Student: A glutamate near the end of a helix catches my eye, with several binder side chains gathered around it. The target is a ubiquitin Mut7-C domain-containing protein from Sporomusaceae, and the binder is a nanobody.

Target sequence: MVIEVRLFAELKKYAPSSTSGVLAVDVSESILVKELLEELEILESEVGSIKVNGHACDVRYALDDGDRIDLLPTKNN

Starting nanobody: QVQLQESGGGLVQAGGSLRLSCAASGITLAKYKMAWYRQTPGKQRERIAIIRADGPVDYVDSVKGRFTISRDDAKNTMYLQMNSLIPEDTAVYYCNLRLFSGNMLSLFWGRGTQVTVSS

Co-folded model of the target and the binder:
Amino acid sequence: MVIEVRLFAELKKYAPSSTSGVLAVDVSESILVKELLEELEILESEVGSIKVNGHACDVRYALDDGDRIDLLPTKNN
Amino acid sequence: QVQLQESGGGLVQAGGSLRLSCAASGITLAKYKMAWYRQTPGKQRERIAIIRADGPVDYVDSVKGRFTISRDDAKNTMYLQMNSLIPEDTAVYYCNLRLFSGNMLSLFWGRGTQVTVSS
């Protein structure tokens, strides 16, 4: 399963090798947004908005193959 | 091919101890961050222990002081020592490996091992 993660603003620090803040995530099974944040070392409190394929979601959303997730920081950019 | 296999689960009385093992093939564990997750029926999987490539470890509060994560580089195996077990520790336990390479994050999960703690 491969998903695309887009990190915005200060969240880009969690993808230090990517200047665009875009990562490919390859995982052998379904993963929740919450678990993705844990693997990226991002606290839920640092994330102000979660969108999957353009639609607002919460951390309990289960990601599918080919999904694009956008992570925006809290209002204190 | 990277494969992770957990072992050491089973049935144990409350207050008892178990040691879980995660054997790896296709990768040298010493270079990577690894974790133990567990999942109870009807609940989401939770990360309970982390060991980082340079050695630092961390735990969730519910297991801190009772569980110890470690890694034996010579055996290419990660361990979870579980002491003072309680029925709430009953779960399937999974080992997890994170591989970060450039713009790619790869996540590997074992098949899991059942731990059952009876009262």

How do they meet?

Tutor: All structures and binding outcomes here are computed, not measured. That glutamate is target E39, in an acidic stretch with E35, E38 and E41 that faces nanobody K33, R45, R47, R52 and R98. The nanobody's CDR3 loop pairs its backbone with the target strand at A24 and D26. Numbering is sequential along each chain, with no antibody scheme.

Student: Is F100W/L107I, in CDR3, a neutral change for binding?

Tutor: No, it is predicted to be beneficial, and becomes the running best. W100 keeps phenylalanine's packing on target L23 and L40 and also reaches P16. I107 retains leucine's contacts with target D26, V27 and E39, adding packing on V25 and a backbone hydrogen bond to S28. A broader ring and a strand-friendly, beta-branched residue both plausibly fit better, though their contributions can't be separated.

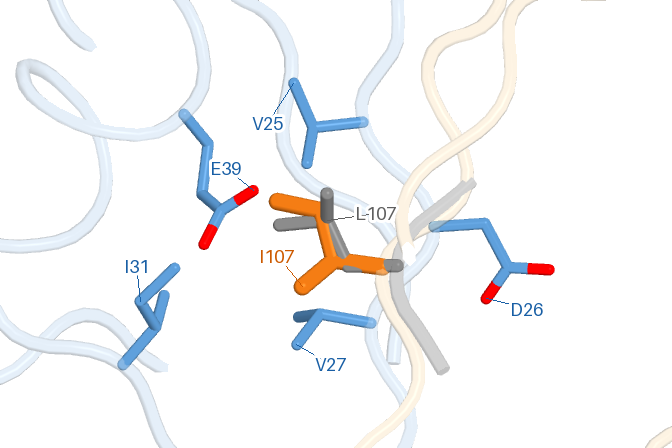
L107I near target V25, D26, V27, I31 and E39, with the old side chain gray, the new one orange and target residues blue. Only one of the repeated predictions is pictured each time, with dashes for its possible hydrogen bonds; some don't hold up in repeat predictions, and the text doesn't count them.

Student: Following G102V/L105K, also in CDR3, how does the design compare with the running best?

Tutor: It is predicted to bind far worse, with no reliable placement on the target. G102 only grazes target P16, but L105 rests against E39 and L40 while its backbone pairs with A24 and D26. Lysine may bring charge into a greasy spot, and valine may restrict the loop.

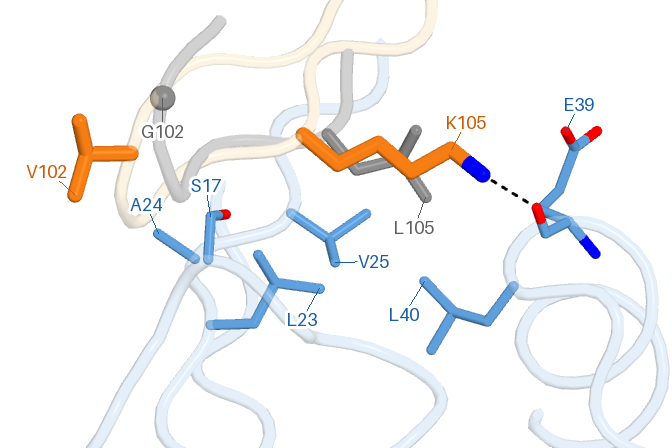
G102V/L105K with target S17, L23, A24, V25, E39 and L40.

Student: Would R52Q/I107F hurt the nanobody's grip?

Tutor: Yes, modelled binding weakens sharply. In CDR2, position 52 gives up a marginal contact with target E41. F107 reaches target I31 but loses the V25 packing and the S28 backbone bond, and nanobody Y37, R47 and N96 lose contacts with the helix. The ring may be too bulky to sit between strand and helix.

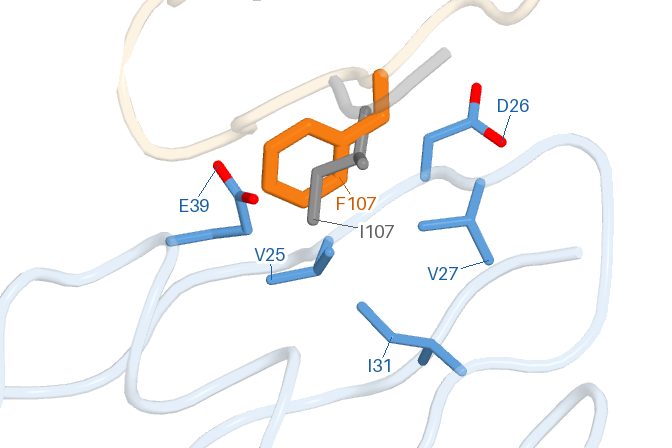
I107F with target V25, D26, V27, I31 and E39.

Student: Should R98H/N103I, in CDR3, be considered a gain-of-binding design?

Tutor: No, it loses predicted binding. H98 still hydrogen-bonds to target E39 but lacks arginine's salt bridges to E39 and E41. I103 keeps the backbone bond to target A24 and adds packing on S18. Meanwhile nanobody W100 slips off target P16 and L40, so a shifted loop may be the cost.

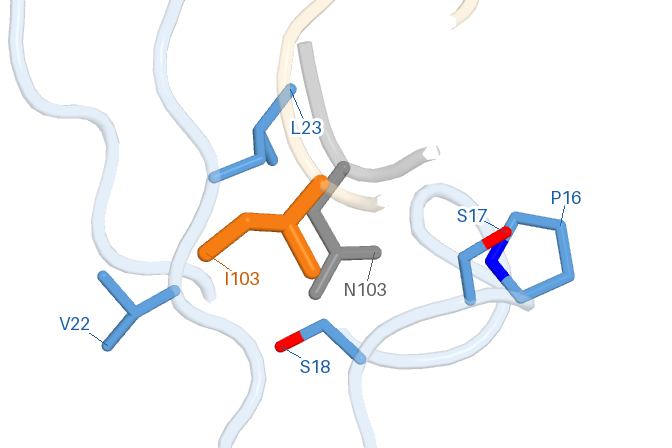
N103I with target P16, S17, S18, V22 and L23.

Student: How does G102L/S106G change binding?

Tutor: It erodes predicted binding. These CDR3 positions hardly meet the target: 102 goes from brushing P16 to brushing S17, and 106 stays just within reach of D26. The contacts explain little, but removing a glycine from the loop and adding one in the paired strand could disturb the backbone.

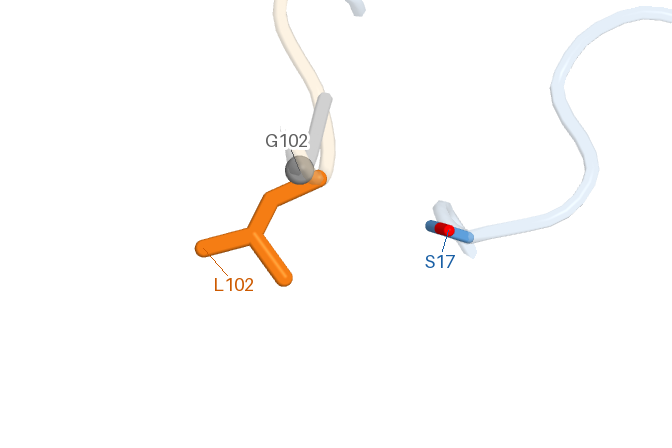
G102L beside target S17.

Student: Is R52K/L105I neutral?

Tutor: Yes, it is predicted to be about neutral, so the running best stays. K52 loses the faint contact with target E41. I105 preserves the backbone pairing and the packing on target L40, trading E39 for V25. A similarly sized hydrocarbon seems acceptable there.

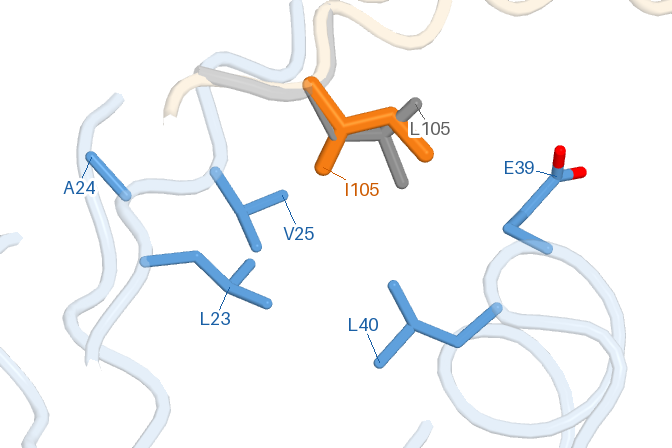
L105I with target L23, A24, V25, E39 and L40.

Student: Following I107A, how does binding compare?

Tutor: It is predicted to be far worse, and no convincing complex emerges. This lone swap removes most of the side chain that sits against target V25, V27 and E39. Alanine could still make backbone bonds, so the filling itself appears essential.

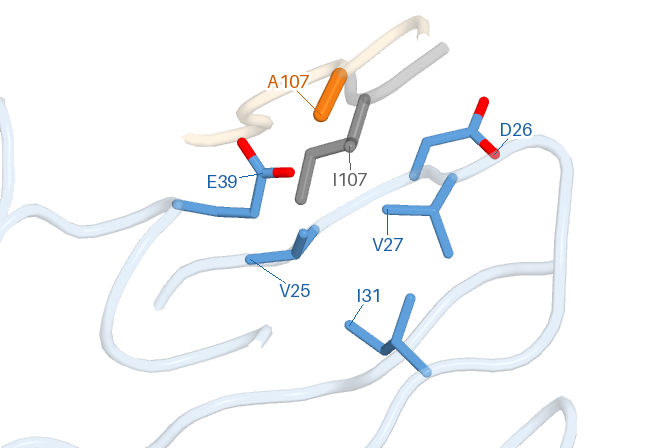
I107A with target V25, D26, V27, I31 and E39.

Student: Would M104T/S106R, in CDR3, hurt the grip?

Tutor: No, it is expected to improve it, and this becomes the running best. T104 keeps methionine's packing on target A24 but leaves D26. R106 forms a salt bridge with that aspartate, which serine scarcely reached, and nanobody N103 gains a hydrogen bond to the backbone of target V22. Charge pairing and threonine's liking for strands could each contribute.

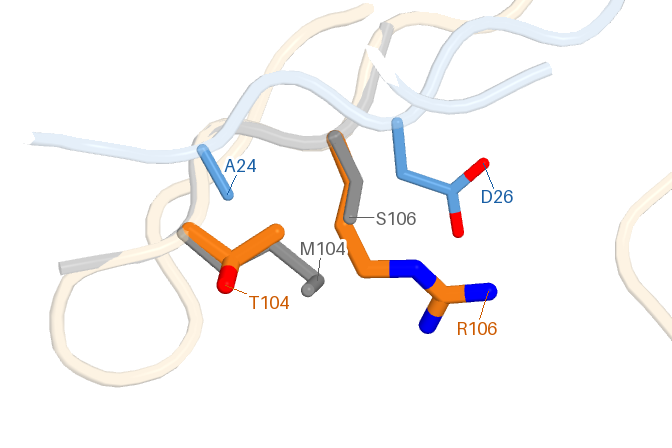
M104T/S106R with target A24 and D26.

Student: Does N103G/F108Y count as a gain of binding?

Tutor: No, predicted binding is about level, and it isn't kept. G103 gives up asparagine's bonds to target V22 and A24 and its packing on L23. Later in CDR3, either ring at 108 merely skims target S28. The contacts at 103 seem dispensable, at least in this pairing.

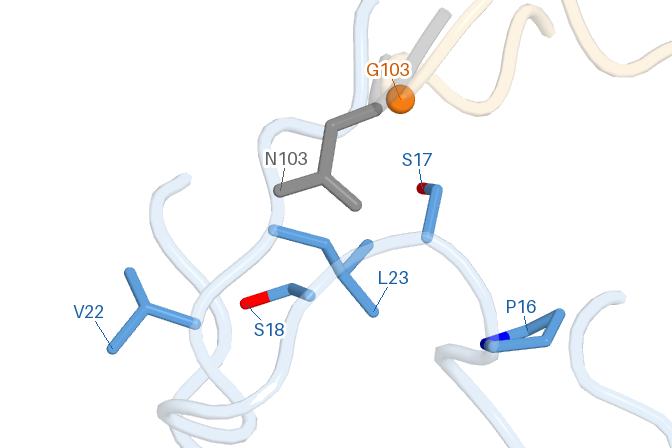
N103G with target P16, S17, S18, V22 and L23.

Student: Briefly, what does N96R/L105Y do?

Tutor: It severely erodes predicted binding, leaving no trustworthy arrangement. N96, at the base of CDR3, hydrogen-bonds to target E39, and L105 packs on that same glutamate and on L40. Enlarging both may overcrowd the area, however attractive arginine looks beside an acid.

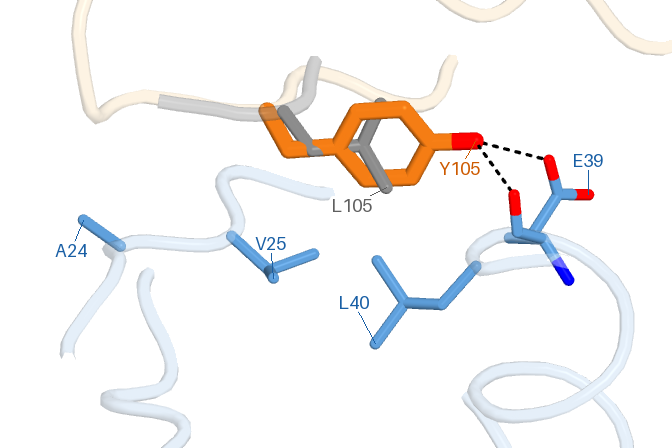
L105Y with target A24, V25, E39 and L40.

Student: Is G102R/L105F a neutral change?

Tutor: No, it is predicted to be detrimental. R102 makes a backbone hydrogen bond with target S17, where glycine hardly meets the target. F105 keeps all of leucine's contacts and adds target V25. Those gains don't explain the decline; losing glycine's flexibility or accommodating the ring might.

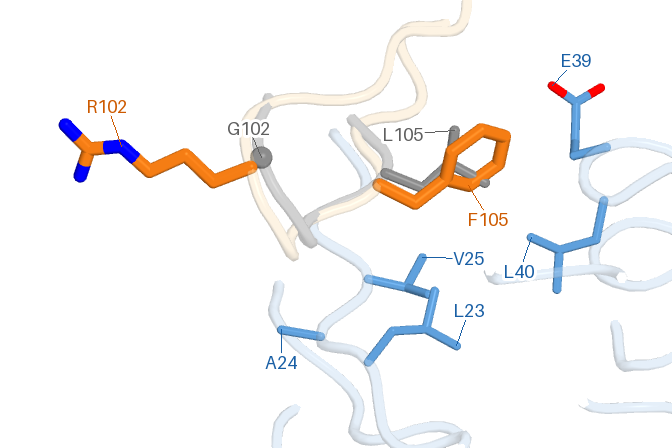
G102R/L105F with target L23, A24, V25, E39 and L40.

Student: Following N96K/R98N, how does the design compare?

Tutor: It binds worse in the prediction. The salt bridge to target E39 moves from position 98 to K96, while N98 offers a hydrogen bond. Elsewhere, nanobody R45 loses target E35, and N103 loses V22 and L23. A longer residue at 96 may nudge the partners out of alignment, though neither swap is isolated.

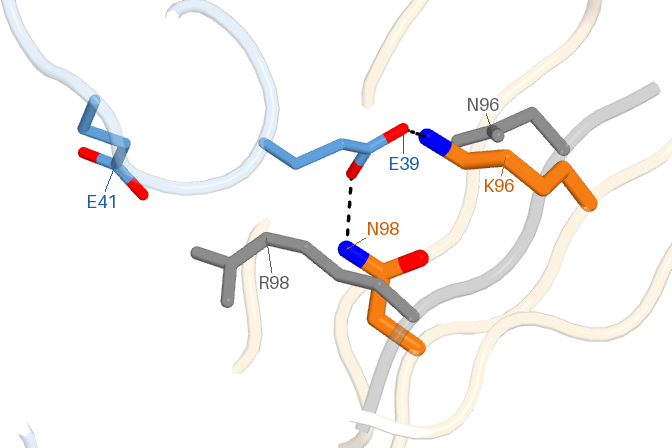
N96K/R98N with target E39 and E41.

Student: Would W100T/N103P hurt the grip?

Tutor: Yes, it is predicted to weaken binding. T100 makes no lasting contact, abandoning target P16, L23 and L40. P103 holds the backbone bond to target A24 but loses V22 and L23. Since the design with glycine at 103 holds steady, I suspect the missing ring, although proline could also strain the loop.

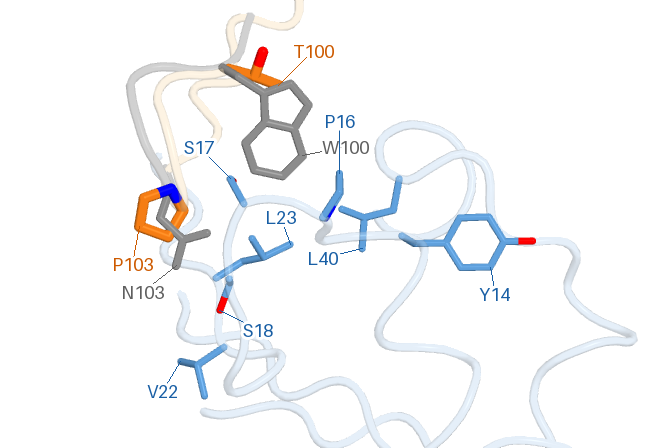
W100T/N103P with target Y14, P16, S17, S18, V22, L23 and L40.

Student: Should R98L be considered a gain-of-binding swap?

Tutor: No, modelled binding is roughly unchanged, so arginine stays. Leucine packs on target E39 without the salt bridge or hydrogen bond, while K33 in nanobody CDR1 picks up bonds to the backbone of target E38 and E39. Charge at 98 therefore looks optional, and its loss alone is unlikely to explain the histidine and asparagine designs.

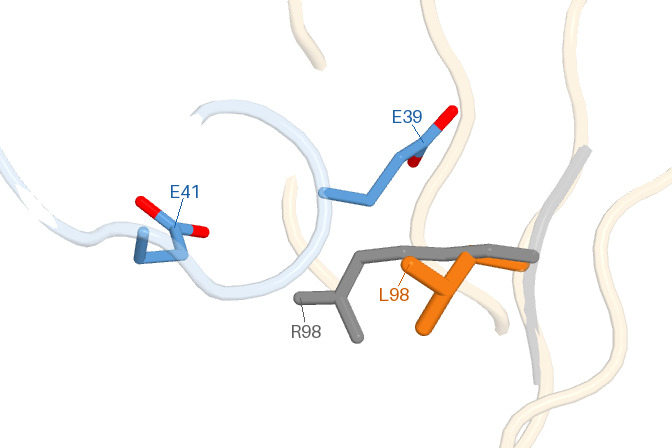
R98L with target E39 and E41.

Student: In short, how does L99E, in CDR3, change binding?

Tutor: It boosts predicted binding and becomes the running best. Neither residue at 99 has a stable target contact. Nanobody K33 gains a bond to the backbone of target E38, while the salt bridges from R98 to target E39 and from R106 to target D26 disappear. The contacts don't account for the gain; an effect on loop shape is possible.

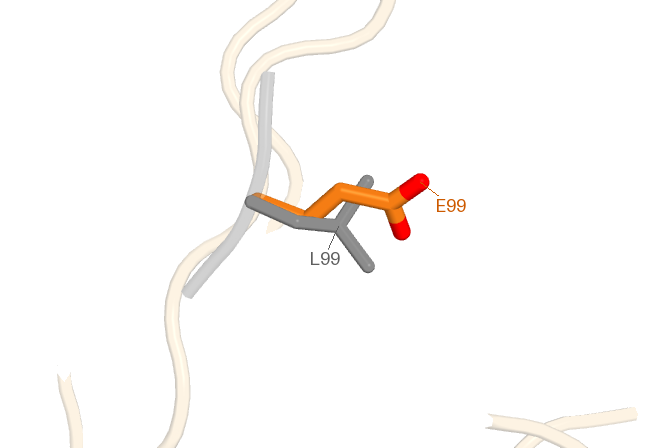
L99E, with no target residue close enough to be drawn.

Student: Is L105R neutral for binding?

Tutor: No, it is predicted to be highly detrimental. Arginine keeps the strand pairing and packing on target L40, and adds a salt bridge to E41 and a bond to the E39 backbone. But nanobody K33, R52 and R98 each lose a polar contact with target E38, E41 and E39, respectively. It may compete with those neighbours while placing charge in a spot suited to hydrocarbon.

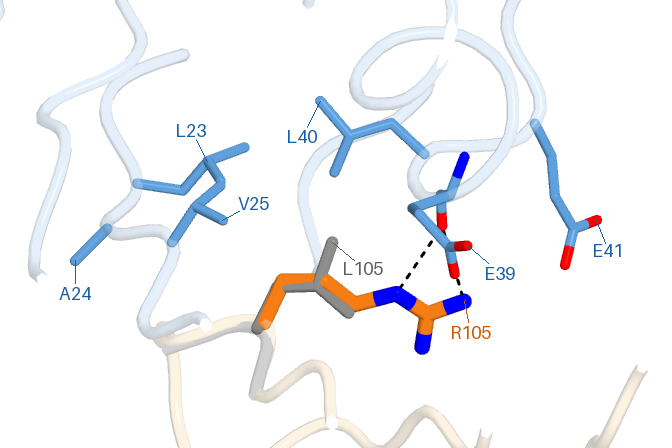
L105R with target L23, A24, V25, E39, L40 and E41.

Student: Following T104I/I107Y, how does binding compare?

Tutor: It is predicted to be far worse, with no dependable docking. T104 rests on target A24, and I107 fits against V25, V27 and E39. Given the phenylalanine design, an oversized ring at 107 is the likelier cause, though I104 could contribute.

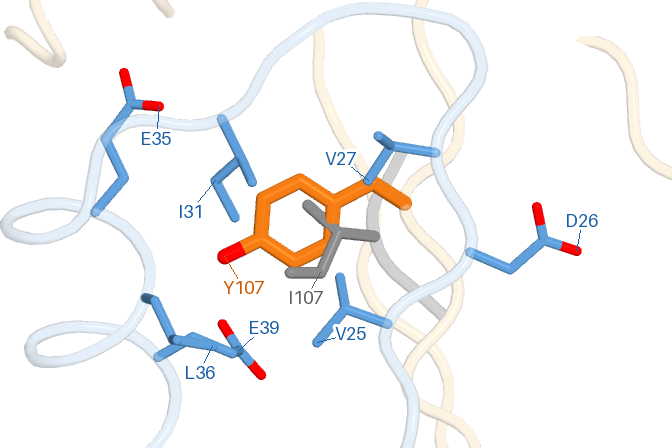
I107Y with target V25, D26, V27, I31, E35, L36 and E39.

Student: Which design is best overall?

Tutor: The one carrying L99E/F100W/M104T/S106R/L107I. It has a confidently modelled interface and is predicted to bind far better than the start.

Final nanobody: QVQLQESGGGLVQAGGSLRLSCAASGITLAKYKMAWYRQTPGKQRERIAIIRADGPVDYVDSVKGRFTISRDDAKNTMYLQMNSLIPEDTAVYYCNLREWSGNTLRIFWGRGTQVTVSS

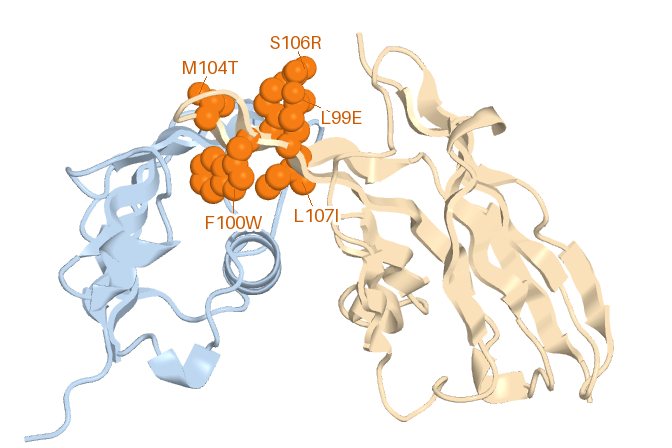
The whole final complex, with the target pale blue, the nanobody pale orange and side chains that differ from the start as orange spheres.

Student: So what does this target want from a binder?

Tutor: The predictions favor a CDR3 backbone paired with target A24, D26 and S28, anchored by medium-sized hydrophobic side chains: isoleucine at nanobody 107 against target V25 and V27, and leucine or isoleucine at 105 against target L40. They also favor tryptophan at 100 over target P16, L23 and L40, threonine at 104 together with arginine at 106, and glutamate at 99 for unclear reasons. Basic and polar nanobody residues, including K33, Y37, R45, R47 and N96, line the target's acidic stretch, while 98 tolerates leucine.

They argue against shrinking 107 or putting positive charge at 105. Designs with rings at either position, a larger residue at 96 or a replacement for G102 also fare worse, though always with a second swap. Even on this acidic target, an extra salt bridge appears to be no substitute for a good fit.